Side-chain chemistry at a nanobody interface with an archaeal glutaredoxin domain

An acidic protein surface is awkward to bind, because its carboxylates give up water only at a cost, which a partner must repay with well-placed charges and hydrogen bonds. The site considered here, on a glutaredoxin domain-containing protein from Methanomicrobiales, mixed such groups with aromatic and aliphatic side chains across helices and loops. The binder was a nanobody of 122 residues. Nothing described here was measured, and every structure and effect on binding was a computed prediction.

The target sequence was: MAEVIVYSQKEHPQCEELKGVLREQGVSYREINIHNPEAVIALKEQGCTALEPPVISVRSGNRIQNVLTNDDLFWDGTLIREAVLDLAGKTSSVIT

The starting nanobody sequence was: QVQLQESGGGLVQPGGSLRLSCSASGSGVSKADFGWYRQALGKQRELVANIALSGITAYIDSVKGRFTISRDNAKNMVYLQMNSLKPEDTAVYFCNARERSGSPGRERPEYWGQGTQVTVSS

Residues were numbered sequentially along each chain, without an antibody numbering scheme. In the starting model, the target's Trp75 was surrounded by the binder's Asp33 in CDR1, Asn50 in CDR2, Arg98 in CDR3, and framework residues Tyr37 and Leu47. The CDR3 arginines at 98, 100 and 108 formed salt bridges with the target's Asp76, Asp72 and Asp71, respectively. Each mutant carried two swaps in the binder and was compared with the working design, meaning the best one found up to that point.

Arg98Leu with Arg100Lys, both in CDR3, was predicted to weaken binding. Arg98 had lain against the target's Trp75 and paired with Asp76, while Arg100 had touched Asp71 and paired with Asp72. The mutant had no reliable placement on the target. Leucine cannot form a salt bridge and lysine offers fewer hydrogen-bond donors than arginine, so either swap could have contributed.

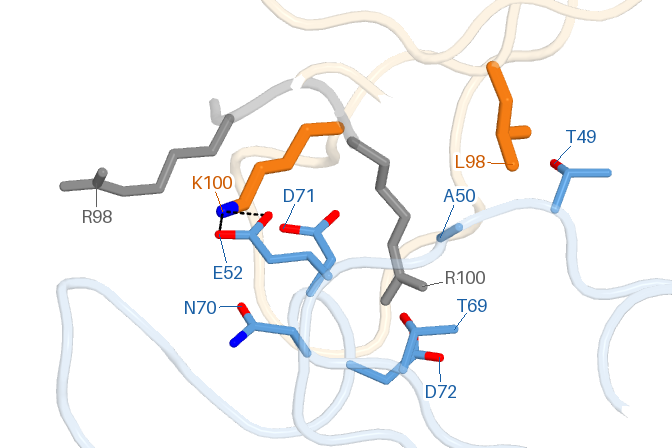
Arg100Lys and Arg98Leu with target residues including Thr69, Asp71 and Asp72, showing old side chains in gray, new ones in orange and the target's residues in blue. Dashes in these pictures mark polar contacts in a single prediction; the text follows the consensus of the predictions, so the two can differ.

For Ser54Glu in CDR2 with Gly102Glu in CDR3, the computed verdict was destabilizing for binding. The original residues had only grazed the target's Asp72 and Ala50, respectively, and the mutant's position was uncertain. Two added carboxylates were plausibly repelled by the acidic surface.

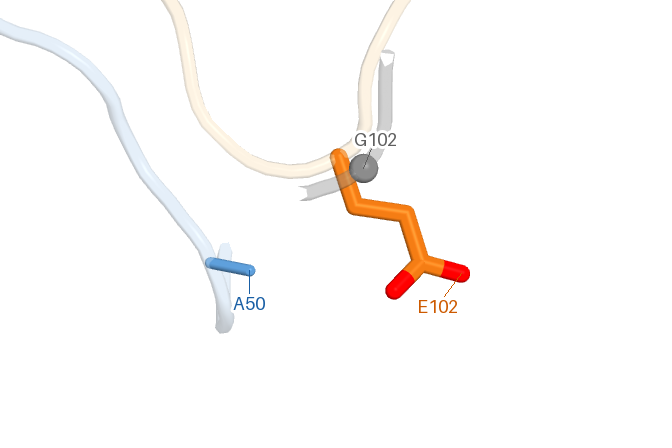
Gly102Glu near the target's Ala50, with the mutant superimposed on the working design's pose.

Carrying Ser101Thr and Arg108Leu in CDR3, the binder was expected to bind worse than the working design. Both positions had engaged the target's Asp71, Ser101 through a backbone hydrogen bond and Arg108 through packing and a salt bridge. No dependable complex emerged. Leucine removed the charge, and threonine's branch may have disturbed the loop.

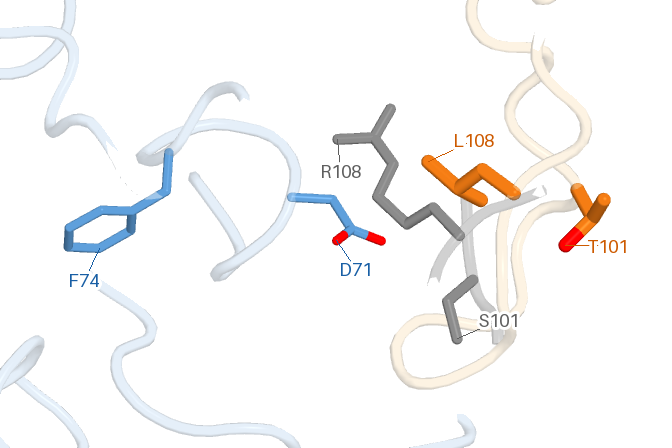
Arg108Leu and Ser101Thr with the target's Asp71 and Phe74.

Predicted binding by the mutant with Arg98Lys and Pro104Ser, both in CDR3, surpassed that of the working design. Lys98 kept the packing on the target's Trp75 and the salt bridge to Asp76, though it no longer packed against that aspartate. Pro104 had rested on the target's Ala50, Leu51 and Glu52, whereas serine made no stable contact, and the backbone hydrogen bond from the binder's Gly105 to Glu52 disappeared.

Elsewhere, the binder's Tyr37 gained a hydrogen bond to the target's Asp76, its Ser101 gained another to Asp71, and its Ile56 now packed on Glu82. A small resettling of the interface may have outweighed the losses, although neither swap could be credited alone. Both were carried forward into the new working design.

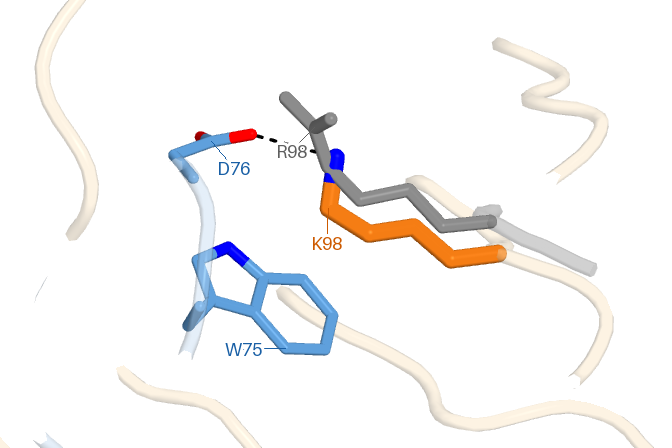
Arg98Lys with the target's Trp75 and Asp76.

Ile56Leu in CDR2 with Lys98Glu in CDR3 amounted to a large predicted setback. Ile56 had packed on the target's Glu82 and Ala83, and Lys98 had paired with Asp76. The mutant could not be positioned with confidence. Reversing the charge beside an aspartate seemed the likelier cause, though leucine also changed the shape of the CDR2 contact.

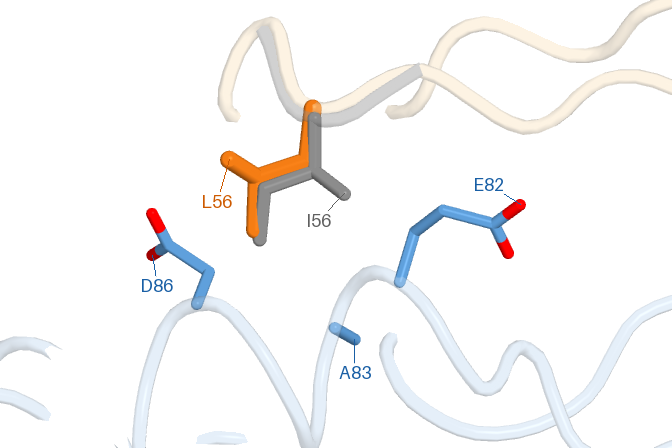
Ile56Leu near the target's Glu82, Ala83 and Asp86, overlaid on the working design's pose.

Asn50Tyr in CDR2 with Ser103Gln in CDR3 greatly weakened modelled binding. Asn50 had packed on the target's Trp75, while Ser103 had only brushed Thr49. No trustworthy arrangement was found, perhaps because a phenol ring needed more room than was available beside the tryptophan.

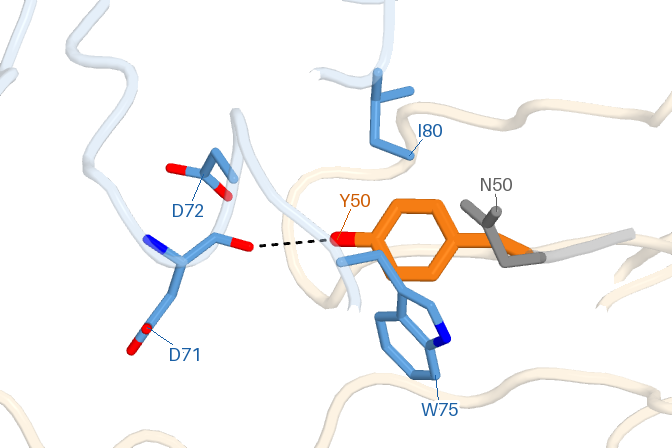
Asn50Tyr with the target's Asp71, Asp72, Trp75 and Ile80.

Asn50Gln with Arg108Leu was predicted to be strongly destabilizing for binding, and left the complex poorly defined. Glutamine kept the amide that had lain against the target's Trp75 but extended it by a carbon, which may have crowded the ring. Since the salt bridge from position 108 to the target's Asp71 was also removed, the cost of that extension remained unknown.

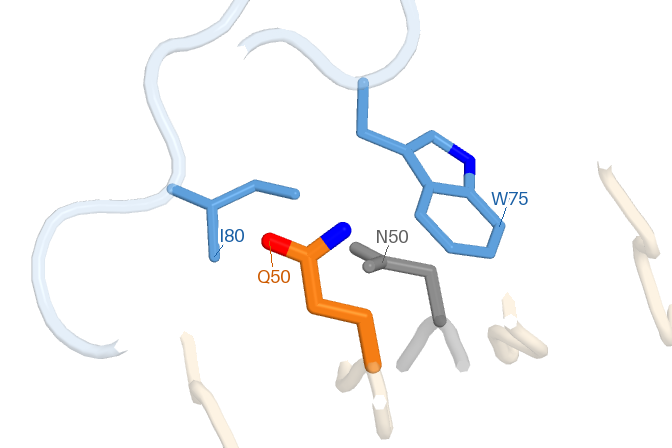
Asn50Gln with the target's Trp75 and Ile80.

With Phe34Leu in CDR1 and Arg100Lys in CDR3, the binder was expected to bind far worse than the working design, and its orientation was unresolved. Phe34 had scarcely met the target's Trp75, but a phenylalanine here may support the nanobody's own fold. Lysine preserved the charge that had paired with the target's Asp72, yet lacked arginine's broad, flat guanidinium group.

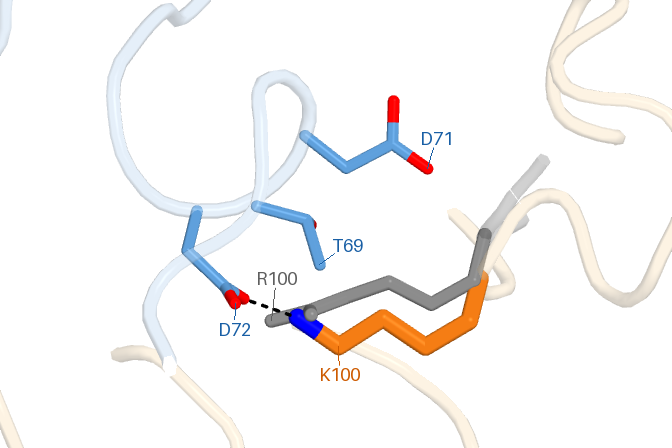
Arg100Lys with the target's Thr69, Asp71 and Asp72.

Computed binding by the mutant with Ile56Val and Ser103Arg fell far behind that of the working design. Valine shortened the side chain that had rested on the target's Glu82 and Ala83, and arginine replaced a serine in marginal contact with Thr49. No convincing pose remained. Extra positive charge thus seemed no guarantee of a gain, even on an acidic target.

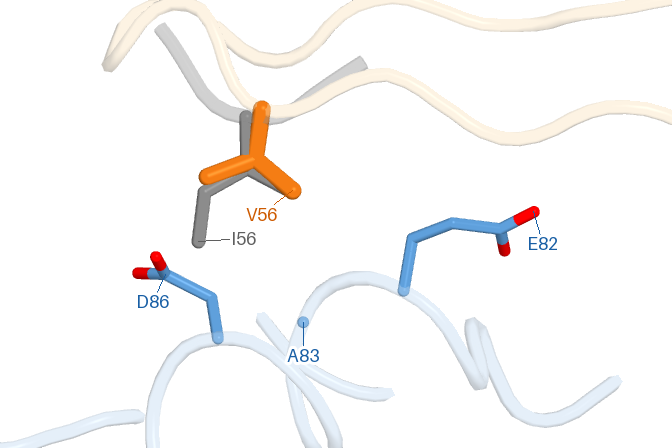
Ile56Val with the target's Glu82, Ala83 and Asp86.

The predicted result of Gly35Leu in CDR1 with Arg108His in CDR3 was a severe setback, with no settled binding geometry. Gly35 had lain just within reach of the target's Trp75, so a side chain there may have intruded on the ring's space. Histidine, shorter than arginine and mostly neutral, was a poor candidate to maintain the salt bridge to the target's Asp71.

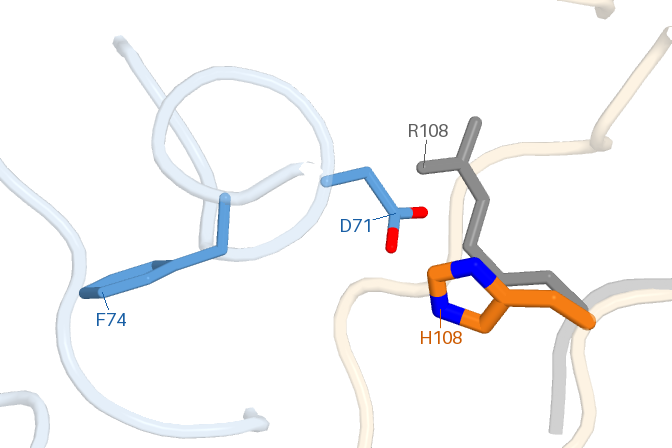
Arg108His near the target's Asp71 and Phe74, superimposed on the working design's pose.

Asp33Ser in CDR1 with Ala58Ile in CDR2 sharply reduced predicted binding. Asp33 had packed on the target's Trp75 and Ala58 on Glu82, and the mutant's contacts could not be assigned reliably. Serine may have covered less of the tryptophan, or isoleucine may have been too bulky beside the glutamate.

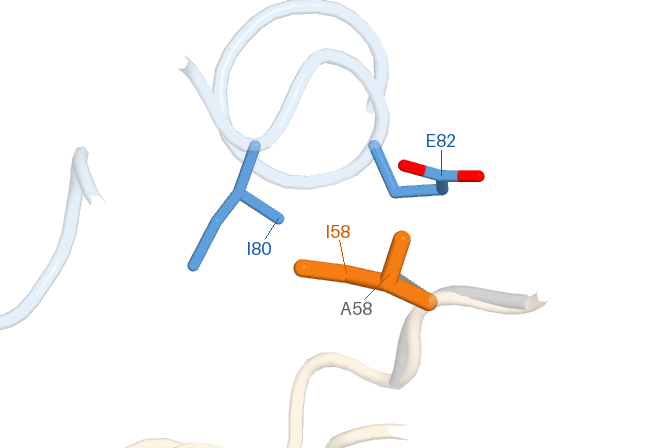
Ala58Ile near the target's Ile80 and Glu82, laid over the working design's pose.

For Tyr59Met in CDR2 with Arg108Pro in CDR3, the computed effect on binding was heavily destabilizing. Tyr59 had been peripheral to the target's Glu82, whereas Arg108 had bridged to Asp71. The mutant found no well-supported position. Proline both removed the charge and restricted the backbone, which might have reshaped CDR3.

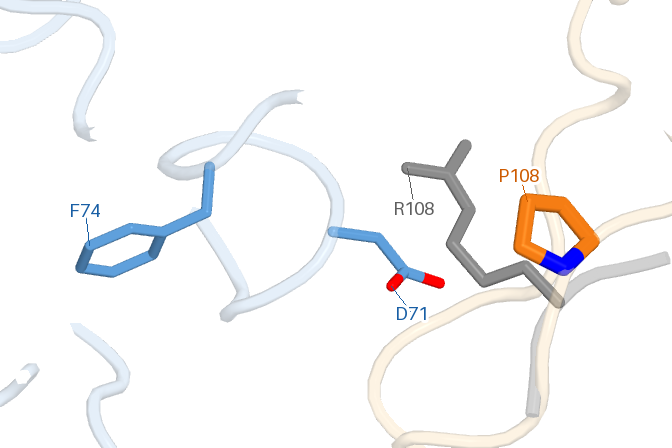
Arg108Pro with the target's Asp71 and Phe74.

Bearing Asn96Tyr and Ser101Tyr in CDR3, the nanobody was predicted to bind much worse than the working design. Asn96 had skimmed the target's Trp75, and Ser101 had hydrogen-bonded to Asp71 through both backbone and side chain. The complex became uncertain, possibly because rigid aromatic rings suited neither location.

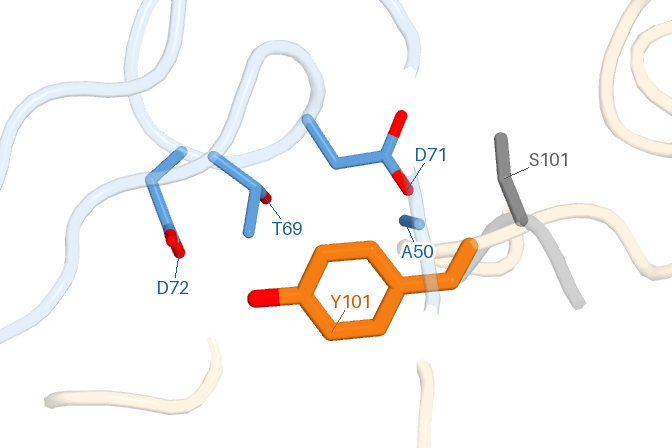
Ser101Tyr near the target's Ala50, Thr69, Asp71 and Asp72, overlaid on the working design's pose.

Modelled binding by the Tyr59Asn and Ser101Tyr mutant trailed that of the working design by a wide margin, again without a credible pose. The slight contact between Tyr59 and the target's Glu82 explained little. Tyrosine at 101 would hold its hydroxyl far from where serine's had met the target's Asp71, though a structural role for Tyr59 could not be excluded.

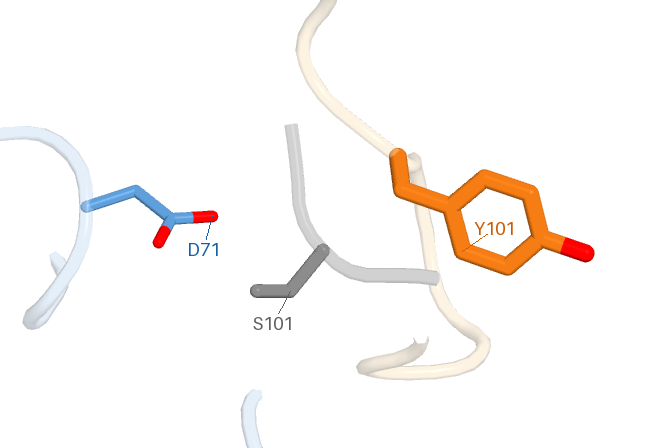
Ser101Tyr with the target's Asp71.

Taken together, Gly35Lys and Ser101Thr were a major predicted setback, and the binder's placement was indeterminate. Lysine introduced a long, charged chain where glycine had just reached the target's Trp75. Threonine retained a hydroxyl that could in principle bond to the target's Asp71, so crowding at position 35 was a reasonable but unproven explanation.

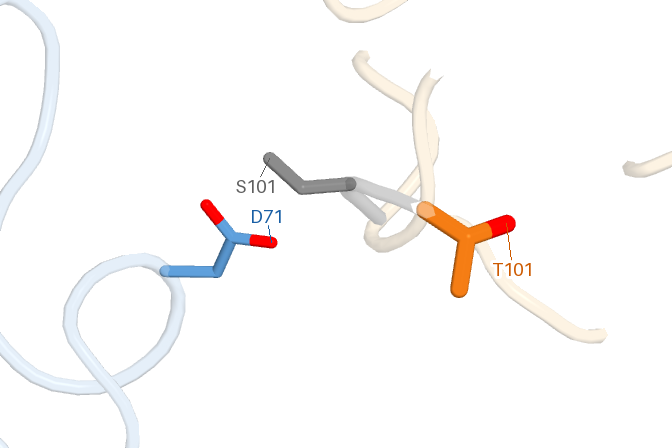
Ser101Thr near the target's Asp71, superimposed on the working design's pose.

Phe34Arg with Arg100Asn was computed to weaken binding drastically, yielding no secure model of the complex. Asparagine could not reproduce the salt bridge from position 100 to the target's Asp72. Arginine at 34, where phenylalanine had hardly touched the target's Trp75, may have placed a charge in the nanobody's core.

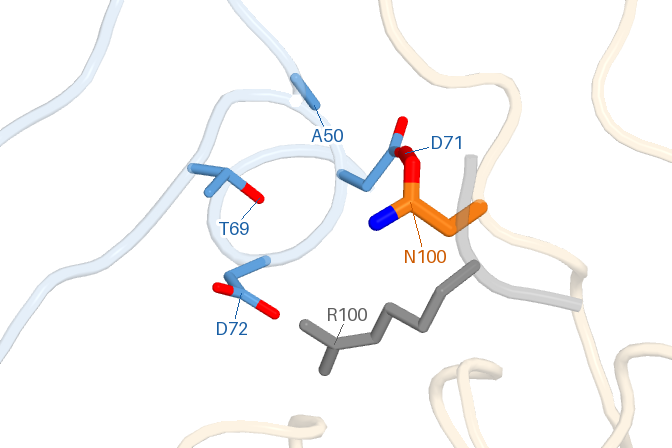
Arg100Asn with the target's Ala50, Thr69, Asp71 and Asp72.

The prediction for Lys98Ile with Arg100His was a profound destabilization of binding. Lys98 and Arg100 had supplied the salt bridges to the target's Asp76 and Asp72, and neither replacement offered a dependable positive charge. That double loss probably accounted for the absence of a well-defined pose.

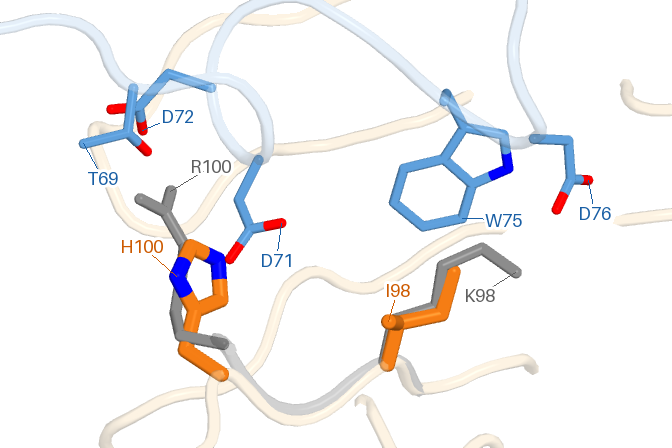
Arg100His and Lys98Ile near the target's Asp71, Asp72, Trp75 and Asp76, laid over the working design's pose.

Carrying Ala52Leu in CDR2 and Ser101Arg in CDR3, the binder was predicted to bind far better than the working design. Ala52 had made no consistent contact, whereas leucine packed on the target's Asp72, Trp75 and Ile80. Arg101 kept the backbone hydrogen bond to the target's Asp71 and replaced serine's side-chain bond with a salt bridge. It also hydrogen-bonded to the target's Asn70 and packed on Glu52 and Asp71.

Leucine apparently filled vacant space beside the hydrophobic residues, while arginine brought a flexible reach and a charge that threonine and tyrosine had lacked. Their separate shares of the gain were unknown, and both were retained.

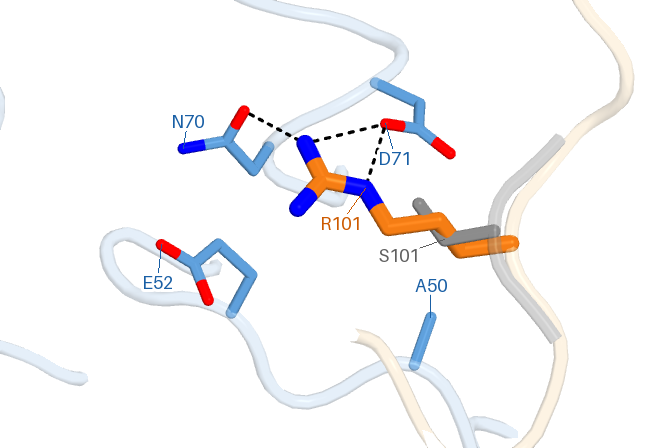
Ser101Arg with the target's Ala50, Glu52, Asn70 and Asp71.

This mutant was the best design overall, with a confidently modelled interface and predicted binding far better than at the start. It combined Ala52Leu, Arg98Lys, Ser101Arg and Pro104Ser.

Its sequence was: QVQLQESGGGLVQPGGSLRLSCSASGSGVSKADFGWYRQALGKQRELVANILLSGITAYIDSVKGRFTISRDNAKNMVYLQMNSLKPEDTAVYFCNAKERRGSSGRERPEYWGQGTQVTVSS

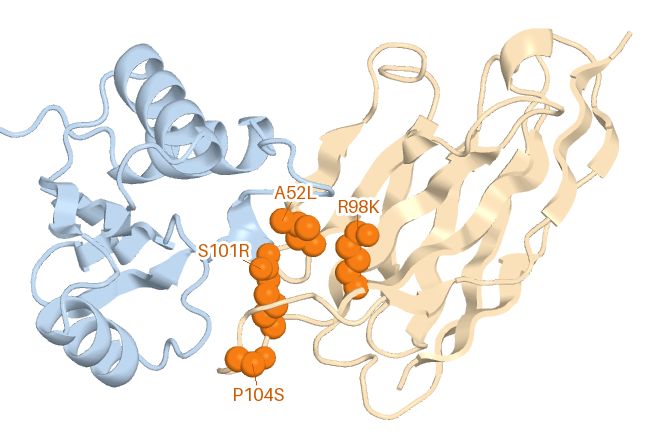
The whole final complex, with the target in pale blue, the binder in pale orange and the side chains that differ from the start as orange spheres.

The predictions favored a binder that enclosed the target's Trp75 and met the surrounding aspartates with well-placed positive charges. The enclosure comprised the binder's Asp33, Tyr37, Leu47, Asn50, Lys98 and an aliphatic side chain at 52, with Tyr37 hydrogen-bonding to both Trp75 and Asp76 of the target. Lysine or arginine at binder position 98 served Asp76, arginine at 100 served Asp72, and arginines at 101 and 108 served Asp71. The binder's Ile56 covered the target's Glu82, Ala83 and Asp86.

The predictions disfavored added carboxylates, loss of the cation at binder position 98, replacement of Arg100 or Arg108, and larger side chains at 35 and 50. Mutants altering Phe34, Ile56 or Tyr59, or placing threonine or tyrosine at 101, also fared poorly. Because every swap came with a partner, these preferences remained inferences, best supported where the same pattern recurred across different pairs.